# Antibody Fv edits against a HipA-like kinase domain

The target is a HipA-like kinase domain-containing protein from Pasteurellaceae.

Target sequence: MTIEILAVKDRFNVASGITRPYLCEASNGKTYVVKTKLSLTPKHIIAEYVAACLAKTLGLPIPSFEIVYIPDFIAKSVRPEWRDGISEGVAFAIEYIEYASVVKF

Starting Fv, numbered sequentially along each chain: VH: EVQLQQSGTVLARPGASVKMSCKASGYTFTDSVLHWVKQRPGQGLEWIGTIIPYTGAASYNQKFKGKAKLTAVTSASTAYMEVSSLTNEDSAVYYCTRRSYEDDIWLEYWGQGTSVTVSS VL: DVLMTQTPLSLPVSLGDQASISCRSSQSLLGFSGDNDLEWYLQKPGQSPKLLIYKASDRYSGVPDRFSGSGSGTDFTLKISRVEAEDLGVYYCFQNWRGRTFGGGTKLEIK

Computed backbone of the complex, before any changes:
């Protein structure tokens, strides 16, 4: 059913300043790198999902990805310095695999 | 003050099921994440699973999938755990705990525990 | 899963001694933000566990300053500078970096 974020565990310390995605635990027991709607418009979230689906269909080696829902109280529960990049709503999620994670996707 | 009050001691037979409760007070129940933890006598602690009471979404330790079922009734500010197909391995104290929001403390508040004894 | 190994399993001490408990994880607990996802709990006889330390080194509210946590990555230590009778019980380390795993426990006993 709908995959929901249960917790925000960390935020990536990317020096680029373009996006600093979040490391989150989801209701399906998996850990994801989550790009929120504050870093992507809803159109861009859909576009990223469609692009990932195309890459998978073409047989490219990409990690699992999902559209996830971030509950409002979860978004508000993060430390103050992380609140600028997260809010309630849908987000694009890429499964985090510690040994082979692809964080730039 | 945050409180998690758990249901009382259960004596059960092998093969039965037990449903225990965790009643929350002192905070907004729907704005929380609750965890369940198992402790067998003379053994350590094991995380069973996690529930978001607002949505009913639950995530489980793989070891407990199919064994434990987490639910919540928001109108009663109460979380429940059902443990099915009981064996001696299920004899334990079961705790509910609540996550902290500000300091990212996962197991900040603990209930007093529910003791379950499965006797053959 | 992240394995958490505590040593020693039992730690007999005299009142007033310093006690040191070690916790080692099979994977680094150091997050991208610079914090370690490690917590320490004390379970006194007949009680539920209670939080002592979070983020490896931050003392929880109301915890005496004789408790201190240190370490980073995979190696962590809880120290008690002057053991008191009320410190008896089992100490657990806990990680929430990937899944949730407790250490096996260290029983603090007064000789």
């Amino acid at each position: 059913m709908t995959i929901e974020i249960l917790a925000v565990k960390d935020r990536f310390n990317v020096a680029s300043g373009i996006t600093r995605p979040y490391l989150c635990e989801a209701s399906n027991g998996k850990t994801y790198v989550v790009k929120t709607k504050l870093s992507l418009t809803p159109k861009h979230i859909i576009a990223e999902y469609v692009a990932a689906c195309l890459a998978k269909t073409l047989g490219l080696p990409i990690p699992s990805f999902e559209i996830v829902y971030i509950p409002d109280f979860i978004a508000k529960s993060v430390r103050p310095e992380w609140r600028d990049g997260i809010s309630e709503g849908v987000a694009f999620a890429i499964e985090y695999i510690e040994y082979a994670s692809v964080v730039k996707f | 003050e945050v409180q998690l009050q758990q249901s009382g001691t259960v004596l059960a037979r092998p093969g039965a099921s037990v449903k225990m409760s965790c009643k929350a007070s002192g905070y907004t129940f729907t704005d929380s994440v609750l965890h369940w933890v198992k402790q067998r006598p003379g053994q350590g602690l094991e995380w069973i699973g996690t529930i978001i009471p607002y949505t009913g979404a639950a995530s489980y330790n793989q070891k407990f999938k199919g064994k434990a079922k987490l639910t919540a009734v928001t109108s009663a500010s109460t979380a429940y755990m059902e443990v099915s197909s009981l064996t001696n391995e299920d004899s334990a104290v079961y705790y509910c705990t609540r996550r902290s929001y500000e300091d990212d403390i996962w197991l900040e508040y603990w209930g007093q525990g529910t003791s379950v004894t499965v006797s053959s | 899963d992240v394995l958490m190994t505590q040593t020693p399993l039992s730690l007999p001490v005299s009142l007033g001694d310093q006690a040191s408990i070690s916790c080692r994880s099979s994977q680094s607990l150091l997050g991208f933000s610079g914090d370690n996802d490690l917590e320490w709990y004390l379970q006194k006889p007949g009680q539920s566990p209670k939080l002592l330390i979070y983020k490896a080194s931050d003392r929880y509210s109301g915890v005496p300053d004789r408790f201190s946590g240190s370490g980073s990555g995979t190696d962590f230590t809880l120290k008690i500078s002057r053991v008191e009778a009320e410190d008896l019980g089992v100490y657990y380390c806990f990680q929430n970096w990937r899944g949730r795993t407790f250490g096996g426990g260290t029983k603090l006993e007064i000789k």

All structures and binding effects here are computed rather than measured, and they could be mistaken.

## VL Phe32→Leu

With VL Phe32→Leu, the Fv is predicted to bind less strongly than the starting design, which remains the current lead. In CDR-L1, Phe32 rests against target Asp10, Phe12 and Tyr96 and makes a backbone hydrogen bond to Asp10. The variant cannot be placed reliably on the target. Leucine, smaller and lacking a flat ring, may fit this aromatic patch less well.

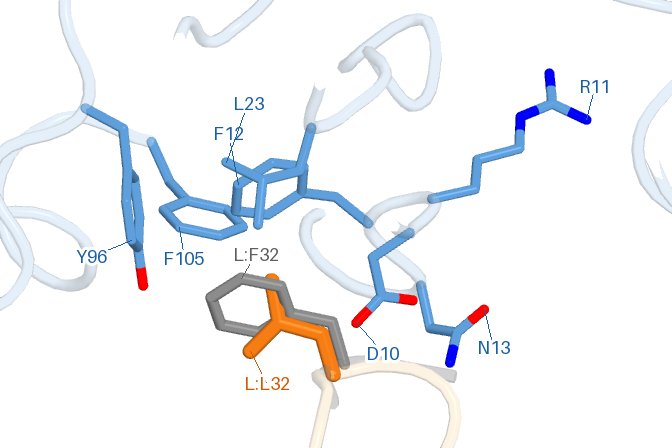
VL Phe32→Leu near target Asp10, Phe12 and Tyr96, with the old side chain gray, the new one orange and target residues blue. Here and below, any dashes link polar atoms that lie close in one sampled model; the text counts only contacts that most of the models share.

## VH Arg99→Gln / VL Asn96→Ser / VL Arg100→Tyr

The set VH Arg99→Gln / VL Asn96→Ser / VL Arg100→Tyr roughly matches the current lead in predicted binding and is not kept. In CDR-L3, Ser96 retains the backbone hydrogen bond to target Lys9. Tyr100 replaces a like-charge approach to Lys9 with a hydrogen bond but gives up a salt bridge to target Glu25, so gain and loss may cancel. VH Arg99 had only marginal contact to lose.

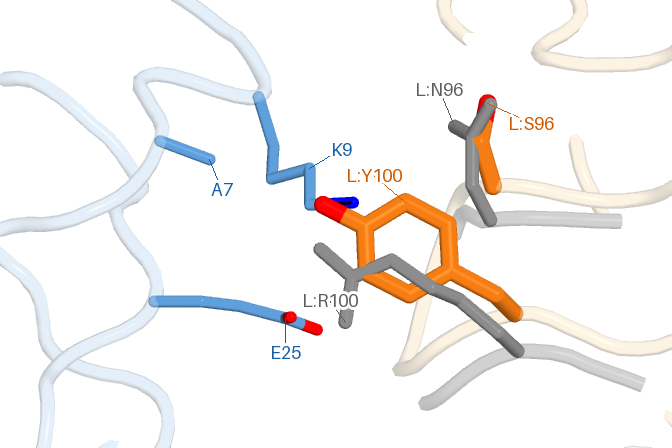
VL Arg100→Tyr / VL Asn96→Ser near target Ala7, Lys9 and Glu25.

## VH Ser59→Lys / VL Phe32→Tyr / VL Ser33→Gly

The VH Ser59→Lys / VL Phe32→Tyr / VL Ser33→Gly variant is predicted to be a far weaker binder than the current lead and is dropped. No dependable bound structure emerges. Glycine lacks the hydroxyl with which VL Ser33 bonds to target Asp10, and lysine adds bulk where VH Ser59 skims target Leu6 and Glu25. Either could matter, as could the tyrosine.

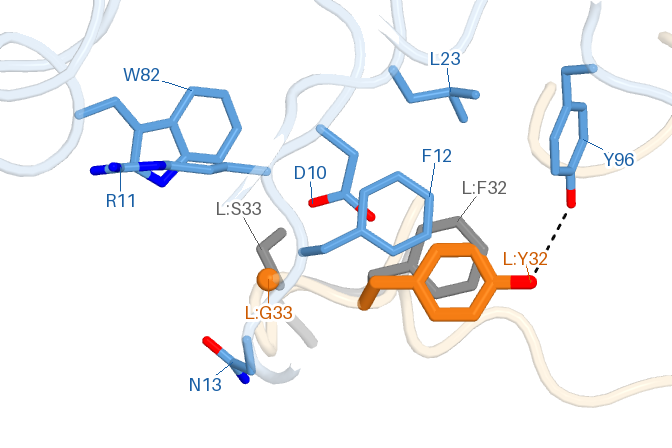
VL Phe32→Tyr / VL Ser33→Gly near target Asp10, Phe12, Trp82 and Tyr96.

## VH Thr30→Gln

In the VH Thr30→Gln variant, the modelled interaction is essentially preserved, and the current lead stands. Both side chains only graze target Phe73, suggesting that this CDR-H1 position contributes little.

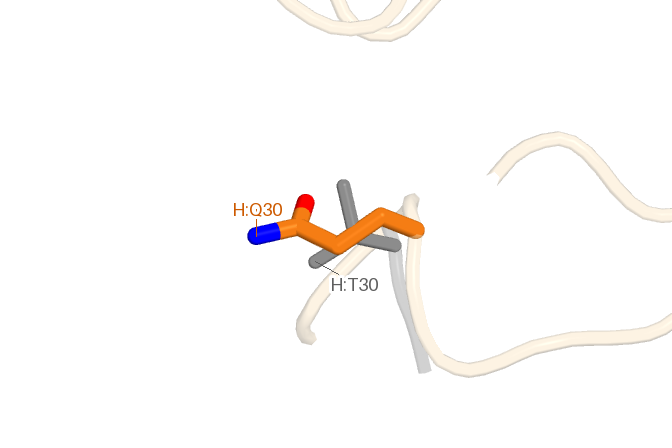
VH Thr30→Gln, with no target residue close enough to be drawn.

## VL Asp35→Phe

With VL Asp35→Phe, predicted recognition is about equal to that of the current lead, so the edit is not adopted. A salt bridge to target Arg79 gives way to a ring lying against that residue. Arginine can pair with either an acid or an aromatic face, which may explain the even trade.

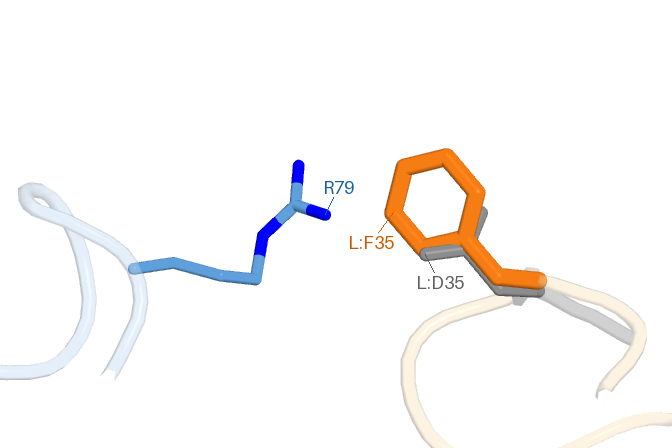
VL Asp35→Phe beside target Arg79.

## VH Arg99→Leu / VL Ser33→His

VH Arg99→Leu / VL Ser33→His leaves predicted binding much as it was, and the current lead is unchanged. VL His33 still hydrogen-bonds to target Asp10 and also reaches Arg79 and Trp82. VH Leu99 makes no lasting contact, and VH Trp106 leaves target Ala7. The added CDR-L1 contacts bring no net benefit in this combination.

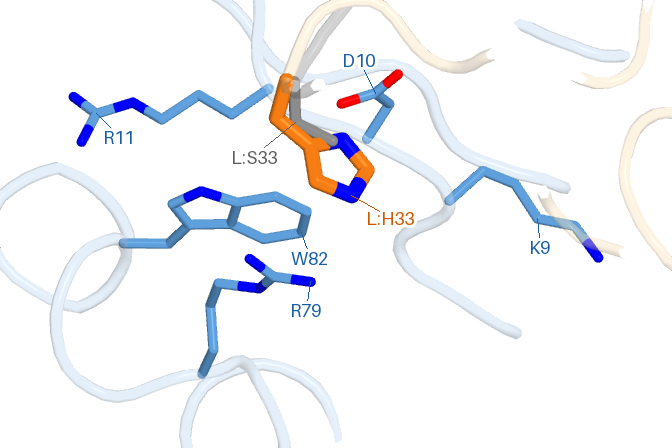
VL Ser33→His near target Asp10, Arg79 and Trp82.

## VH Asp31→Asn

Edited by VH Asp31→Asn, the Fv is expected to bind more strongly, and it becomes the current lead. Both residues lie against target Phe73, on a helix, while VH Glu102 gains a salt bridge to target Arg83. A neutral amide may sit more comfortably than a charge beside a nonpolar ring, though the local contacts do not explain the gain.

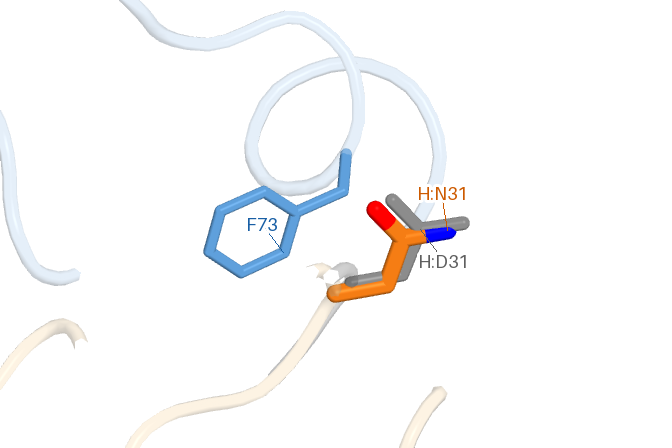
VH Asp31→Asn beside target Phe73.

## VH Pro53→Leu / VL Asp37→Lys / VL Arg100→Tyr

The set VH Pro53→Leu / VL Asp37→Lys / VL Arg100→Tyr is predicted to outperform the current lead and replaces it. VL Asp37 hardly reached target Lys9, whereas Lys37 bonds to its backbone and forms a salt bridge with target Asp10, despite nearing the positive Arg79. VL Tyr100 exchanges a salt bridge with target Glu25 for hydrogen bonds to both Lys9 and Glu25. VH position 53 stays off the target. The richer polar network plausibly helps, but no single edit can be credited.

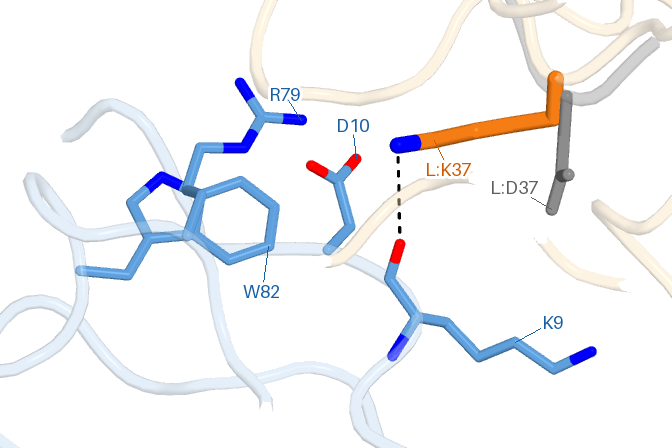
VL Asp37→Lys near target Lys9, Asp10, Arg79 and Trp82.

## VH Asp104→Glu / VL Gly31→Ser

The VH Asp104→Glu / VL Gly31→Ser variant is the stronger predicted binder and takes over as the current lead. The longer acid in CDR-H3 keeps the salt bridge to target Arg79, and VL Ser31 sits against target Asp10, which glycine only brushed. VL Arg98 gains a hydrogen bond to target Tyr96, while VL Lys37 loses its salt bridge. Extra reach and a closer fit may both contribute.

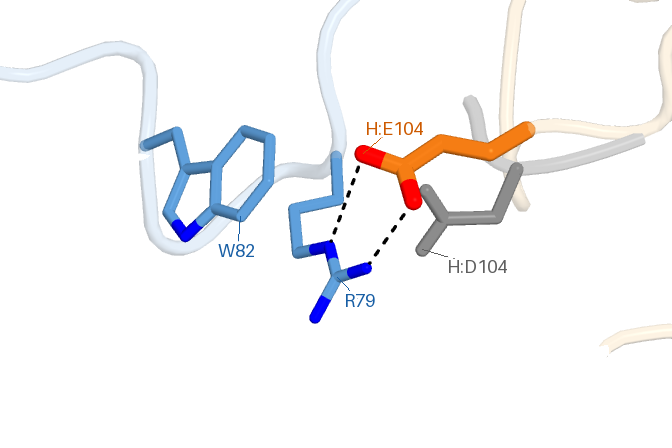
VH Asp104→Glu near target Arg79 and Trp82.

## VH Tyr101→Phe / VL Phe32→Tyr / VL Asp35→Val

In the VH Tyr101→Phe / VL Phe32→Tyr / VL Asp35→Val variant, computed binding is about the same, and the edits are not kept. The VH ring shifts from target Phe73 to Lys76 and Ser77. VL Tyr32 stays against target Phe12 and Tyr96 and adds a hydrogen bond to the latter, while VL Val35 forfeits the salt bridge to target Arg79. Tyrosine at VL 32 thus seems tolerable in this setting.

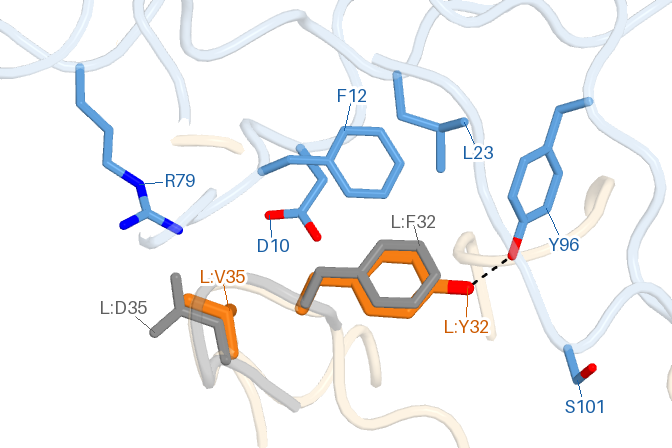
VL Phe32→Tyr / VL Asp35→Val near target Asp10, Phe12, Arg79 and Tyr96.

## VH Arg99→Thr / VL Phe32→Asn / VL Asp35→Asn

With VH Arg99→Thr / VL Phe32→Asn / VL Asp35→Asn, predicted recognition is poorer than in the current lead, which stays. VL Asn32 adds a hydrogen bond to target Asp10 but no longer covers target Tyr96. VL Asn35 loses the bridge to target Arg79, and VH Thr99 has no stable contact. Earlier steps tolerated replacing VH Arg99 and VL Asp35, so the missing ring is the likeliest cause.

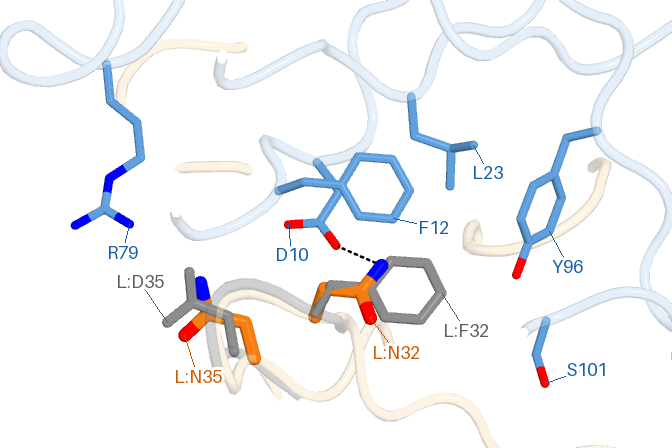
VL Phe32→Asn / VL Asp35→Asn near target Asp10, Phe12, Arg79 and Tyr96.

## VH Ile52→Ala / VH Tyr54→Arg / VL Arg98→Phe

VH Ile52→Ala / VH Tyr54→Arg / VL Arg98→Phe boosts predicted binding and gives the new current lead. In CDR-H2, Arg54 forms a salt bridge with target Glu4 and lies along Tyr69 and Pro71, where tyrosine made no lasting contact. VH Ala52 touches target Glu4 instead of Leu6, Phe73 and Ile74, and VH Val33 now meets Leu6. VL Phe98 trades polar bonds to target Tyr96 and Glu98 for close contact with both, plus Leu23 and Thr31. Their separate contributions are unresolved.

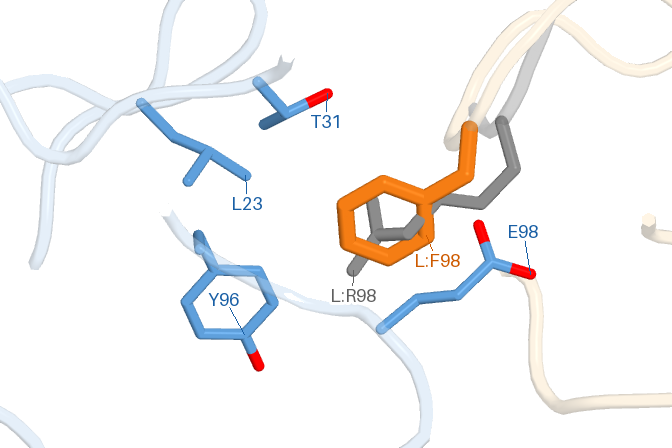
VL Arg98→Phe near target Leu23, Thr31, Tyr96 and Glu98.

## VH Val33→Gly / VH Ser59→Asn / VL Lys55→Arg

Given VH Val33→Gly / VH Ser59→Asn / VL Lys55→Arg, the Fv is expected to bind less strongly, so the current lead holds. VH Gly33 loses the hydrophobic contact with target Leu6, and VL Arg55 remains a positive charge near target Arg79. VH Asn59 gains hydrogen bonds to the backbone of target Ala26 and Gly29. These apparently do not offset the losses, which include the bonds from VH Thr55 to target Glu4 and VL Asn96 to target Lys9.

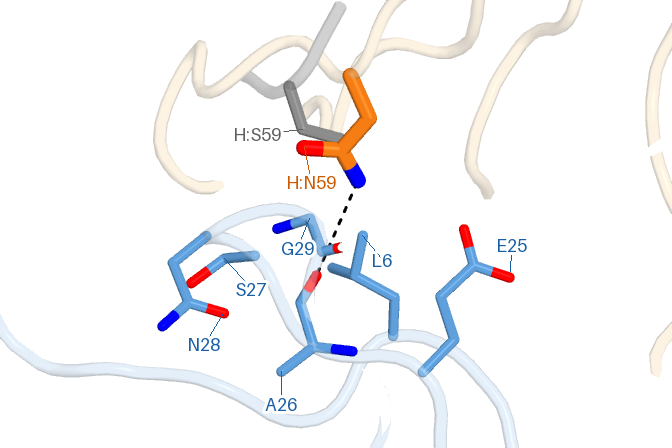
VH Ser59→Asn near target Glu25, Ala26, Ser27 and Gly29.

## VL Phe98→Ser

VL Phe98→Ser roughly matches the current lead in predicted binding and is not carried forward. Serine gives up the ring's contacts with target Leu23, Thr31 and Tyr96 and only skims Lys9 and Glu98. The ring therefore looks dispensable, and the earlier gain may owe more to the CDR-H2 edits or to removing VL Arg98.

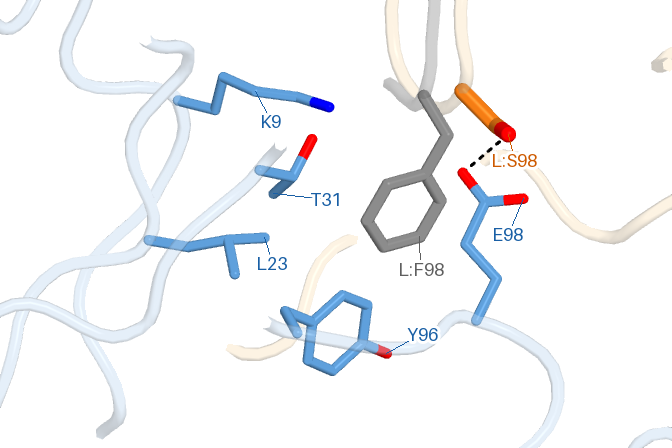
VL Phe98→Ser near target Lys9, Leu23, Thr31, Tyr96 and Glu98.

## VH Thr50→Tyr / VH Arg54→Met / VH Trp106→Ile

The VH Thr50→Tyr / VH Arg54→Met / VH Trp106→Ile variant is the weaker predicted binder, and the current lead remains. VH Tyr50 gains contact with target Leu6 and a hydrogen bond to Glu25. However, VH Met54 loses target Glu4, Tyr69 and Pro71, and VH Ile106 lacks tryptophan's contact with target Lys9. These losses probably outweigh the gain.

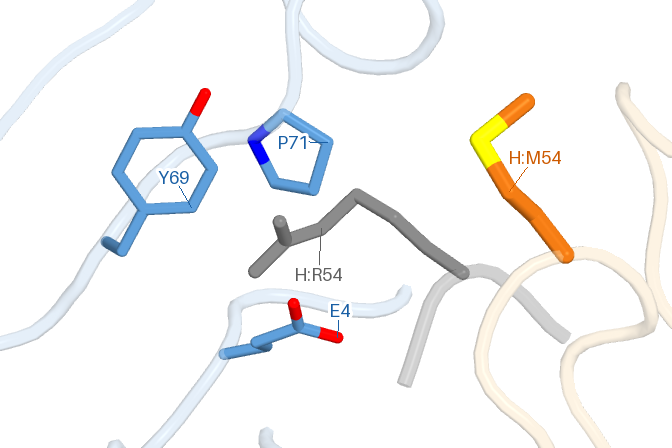
VH Arg54→Met near target Glu4, Tyr69 and Pro71.

## VH Ser32→Ala / VH Trp106→Ile / VL Trp97→Asp

In the VH Ser32→Ala / VH Trp106→Ile / VL Trp97→Asp variant, the modelled interaction is greatly weakened, and the set is dropped. VL Trp97 covered target Lys9, Asp10 and Leu23, while aspartate only grazes Lys9. VH Ile106 again makes no lasting contact, and VH position 32 stays marginal. Removing two broad rings from around target Lys9 is a plausible cause, though VH Arg54 also loses its bridge to target Glu4.

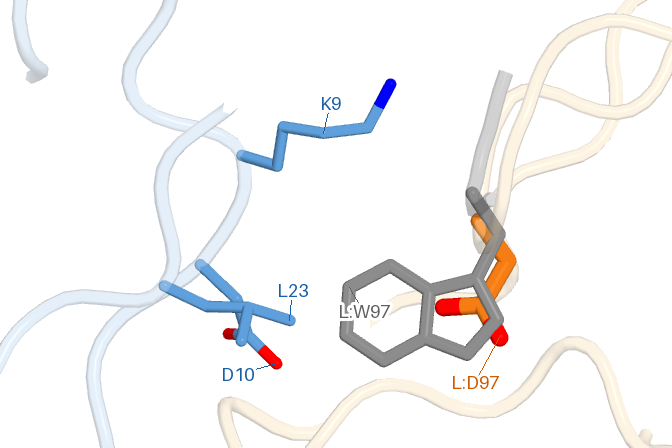
VL Trp97→Asp near target Lys9, Asp10 and Leu23.

## VH Asn31→Ser / VL Ser31→Arg / VL Phe98→Trp

With VH Asn31→Ser / VL Ser31→Arg / VL Phe98→Trp, predicted recognition is poorer than in the current lead, which is retained. VH Ser31 loosens the contact with target Phe73. VL Arg31 bonds to the backbone of target Lys9 but brings another positive charge near Arg79, and VL Trp98 keeps only target Leu23 and Tyr96. The VH Arg54 salt bridge is lost again, so the cost may be spread across the interface.

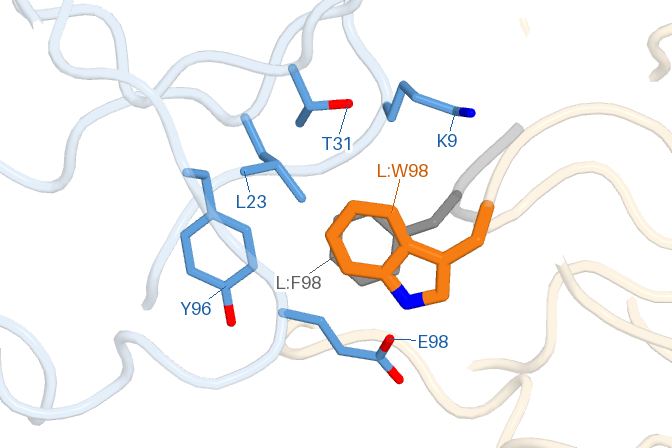
VL Phe98→Trp near target Leu23, Thr31, Tyr96 and Glu98.

## VH Asn31→Tyr / VH Glu104→Gln / VL Phe32→Trp

VH Asn31→Tyr / VH Glu104→Gln / VL Phe32→Trp reduces predicted binding and is not kept. VH Tyr31 loses target Phe73, and neutral VH Gln104 cannot form the salt bridge to target Arg79. VL Trp32 still lies against target Phe12 and Tyr96 but fits less closely against Asp10. Once more VH Arg54 loses its bridge to target Glu4, and any of these changes could contribute.

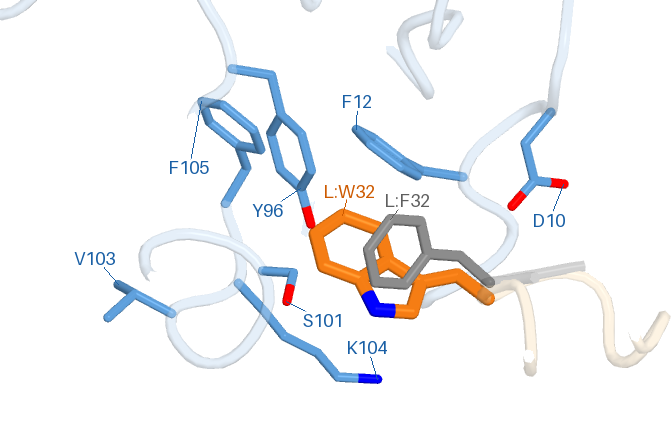
VL Phe32→Trp near target Asp10, Phe12 and Tyr96.

## Final design and target preferences

The best design carries VH Asp31→Asn / Ile52→Ala / Pro53→Leu / Tyr54→Arg / Asp104→Glu and VL Gly31→Ser / Asp37→Lys / Arg98→Phe / Arg100→Tyr. It is predicted to bind far better than the start, with a confidently modelled interface.

Final sequence: VH: EVQLQQSGTVLARPGASVKMSCKASGYTFTNSVLHWVKQRPGQGLEWIGTIALRTGAASYNQKFKGKAKLTAVTSASTAYMEVSSLTNEDSAVYYCTRRSYEDEIWLEYWGQGTSVTVSS VL: DVLMTQTPLSLPVSLGDQASISCRSSQSLLSFSGDNKLEWYLQKPGQSPKLLIYKASDRYSGVPDRFSGSGSGTDFTLKISRVEAEDLGVYYCFQNWFGYTFGGGTKLEIK

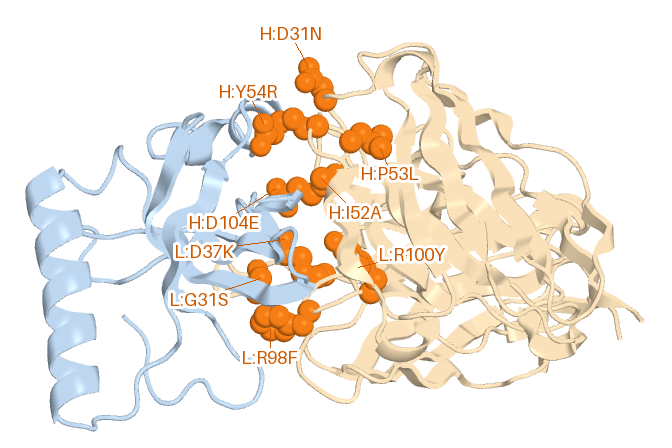
The final complex, with the target pale blue, the Fv pale orange and side chains that differ from the start as orange spheres.

The predictions favor surrounding the target strand at Lys9 and Asp10 with rings and hydrogen-bonding groups. VL Trp97 and VH Trp106 supply the broad surfaces, while VL Ser33, Lys37 and Tyr100 supply polar partners. Beside them, target Phe12 and Tyr96 favor an aromatic residue at VL 32, preferably phenylalanine.

Elsewhere, the predictions favor arginine at VH 54 for target Glu4, an acid at VH 104 for Arg79, valine at VH 33 for Leu6, and asparagine at VH 31 beside Phe73. Most of these preferences are inferred from combined edits. VH 30, VL 35 and VL 98 each tolerate a substitution tried alone.

The changes to avoid, on these predictions, are small replacements for the rings at VL 32, VL 97 and VH 106, and edits that break the salt bridges made by VH 54 and VH 104. Added positive charge near target Arg79 calls for caution, although the final design tolerates VL Lys37 and Lys55 there.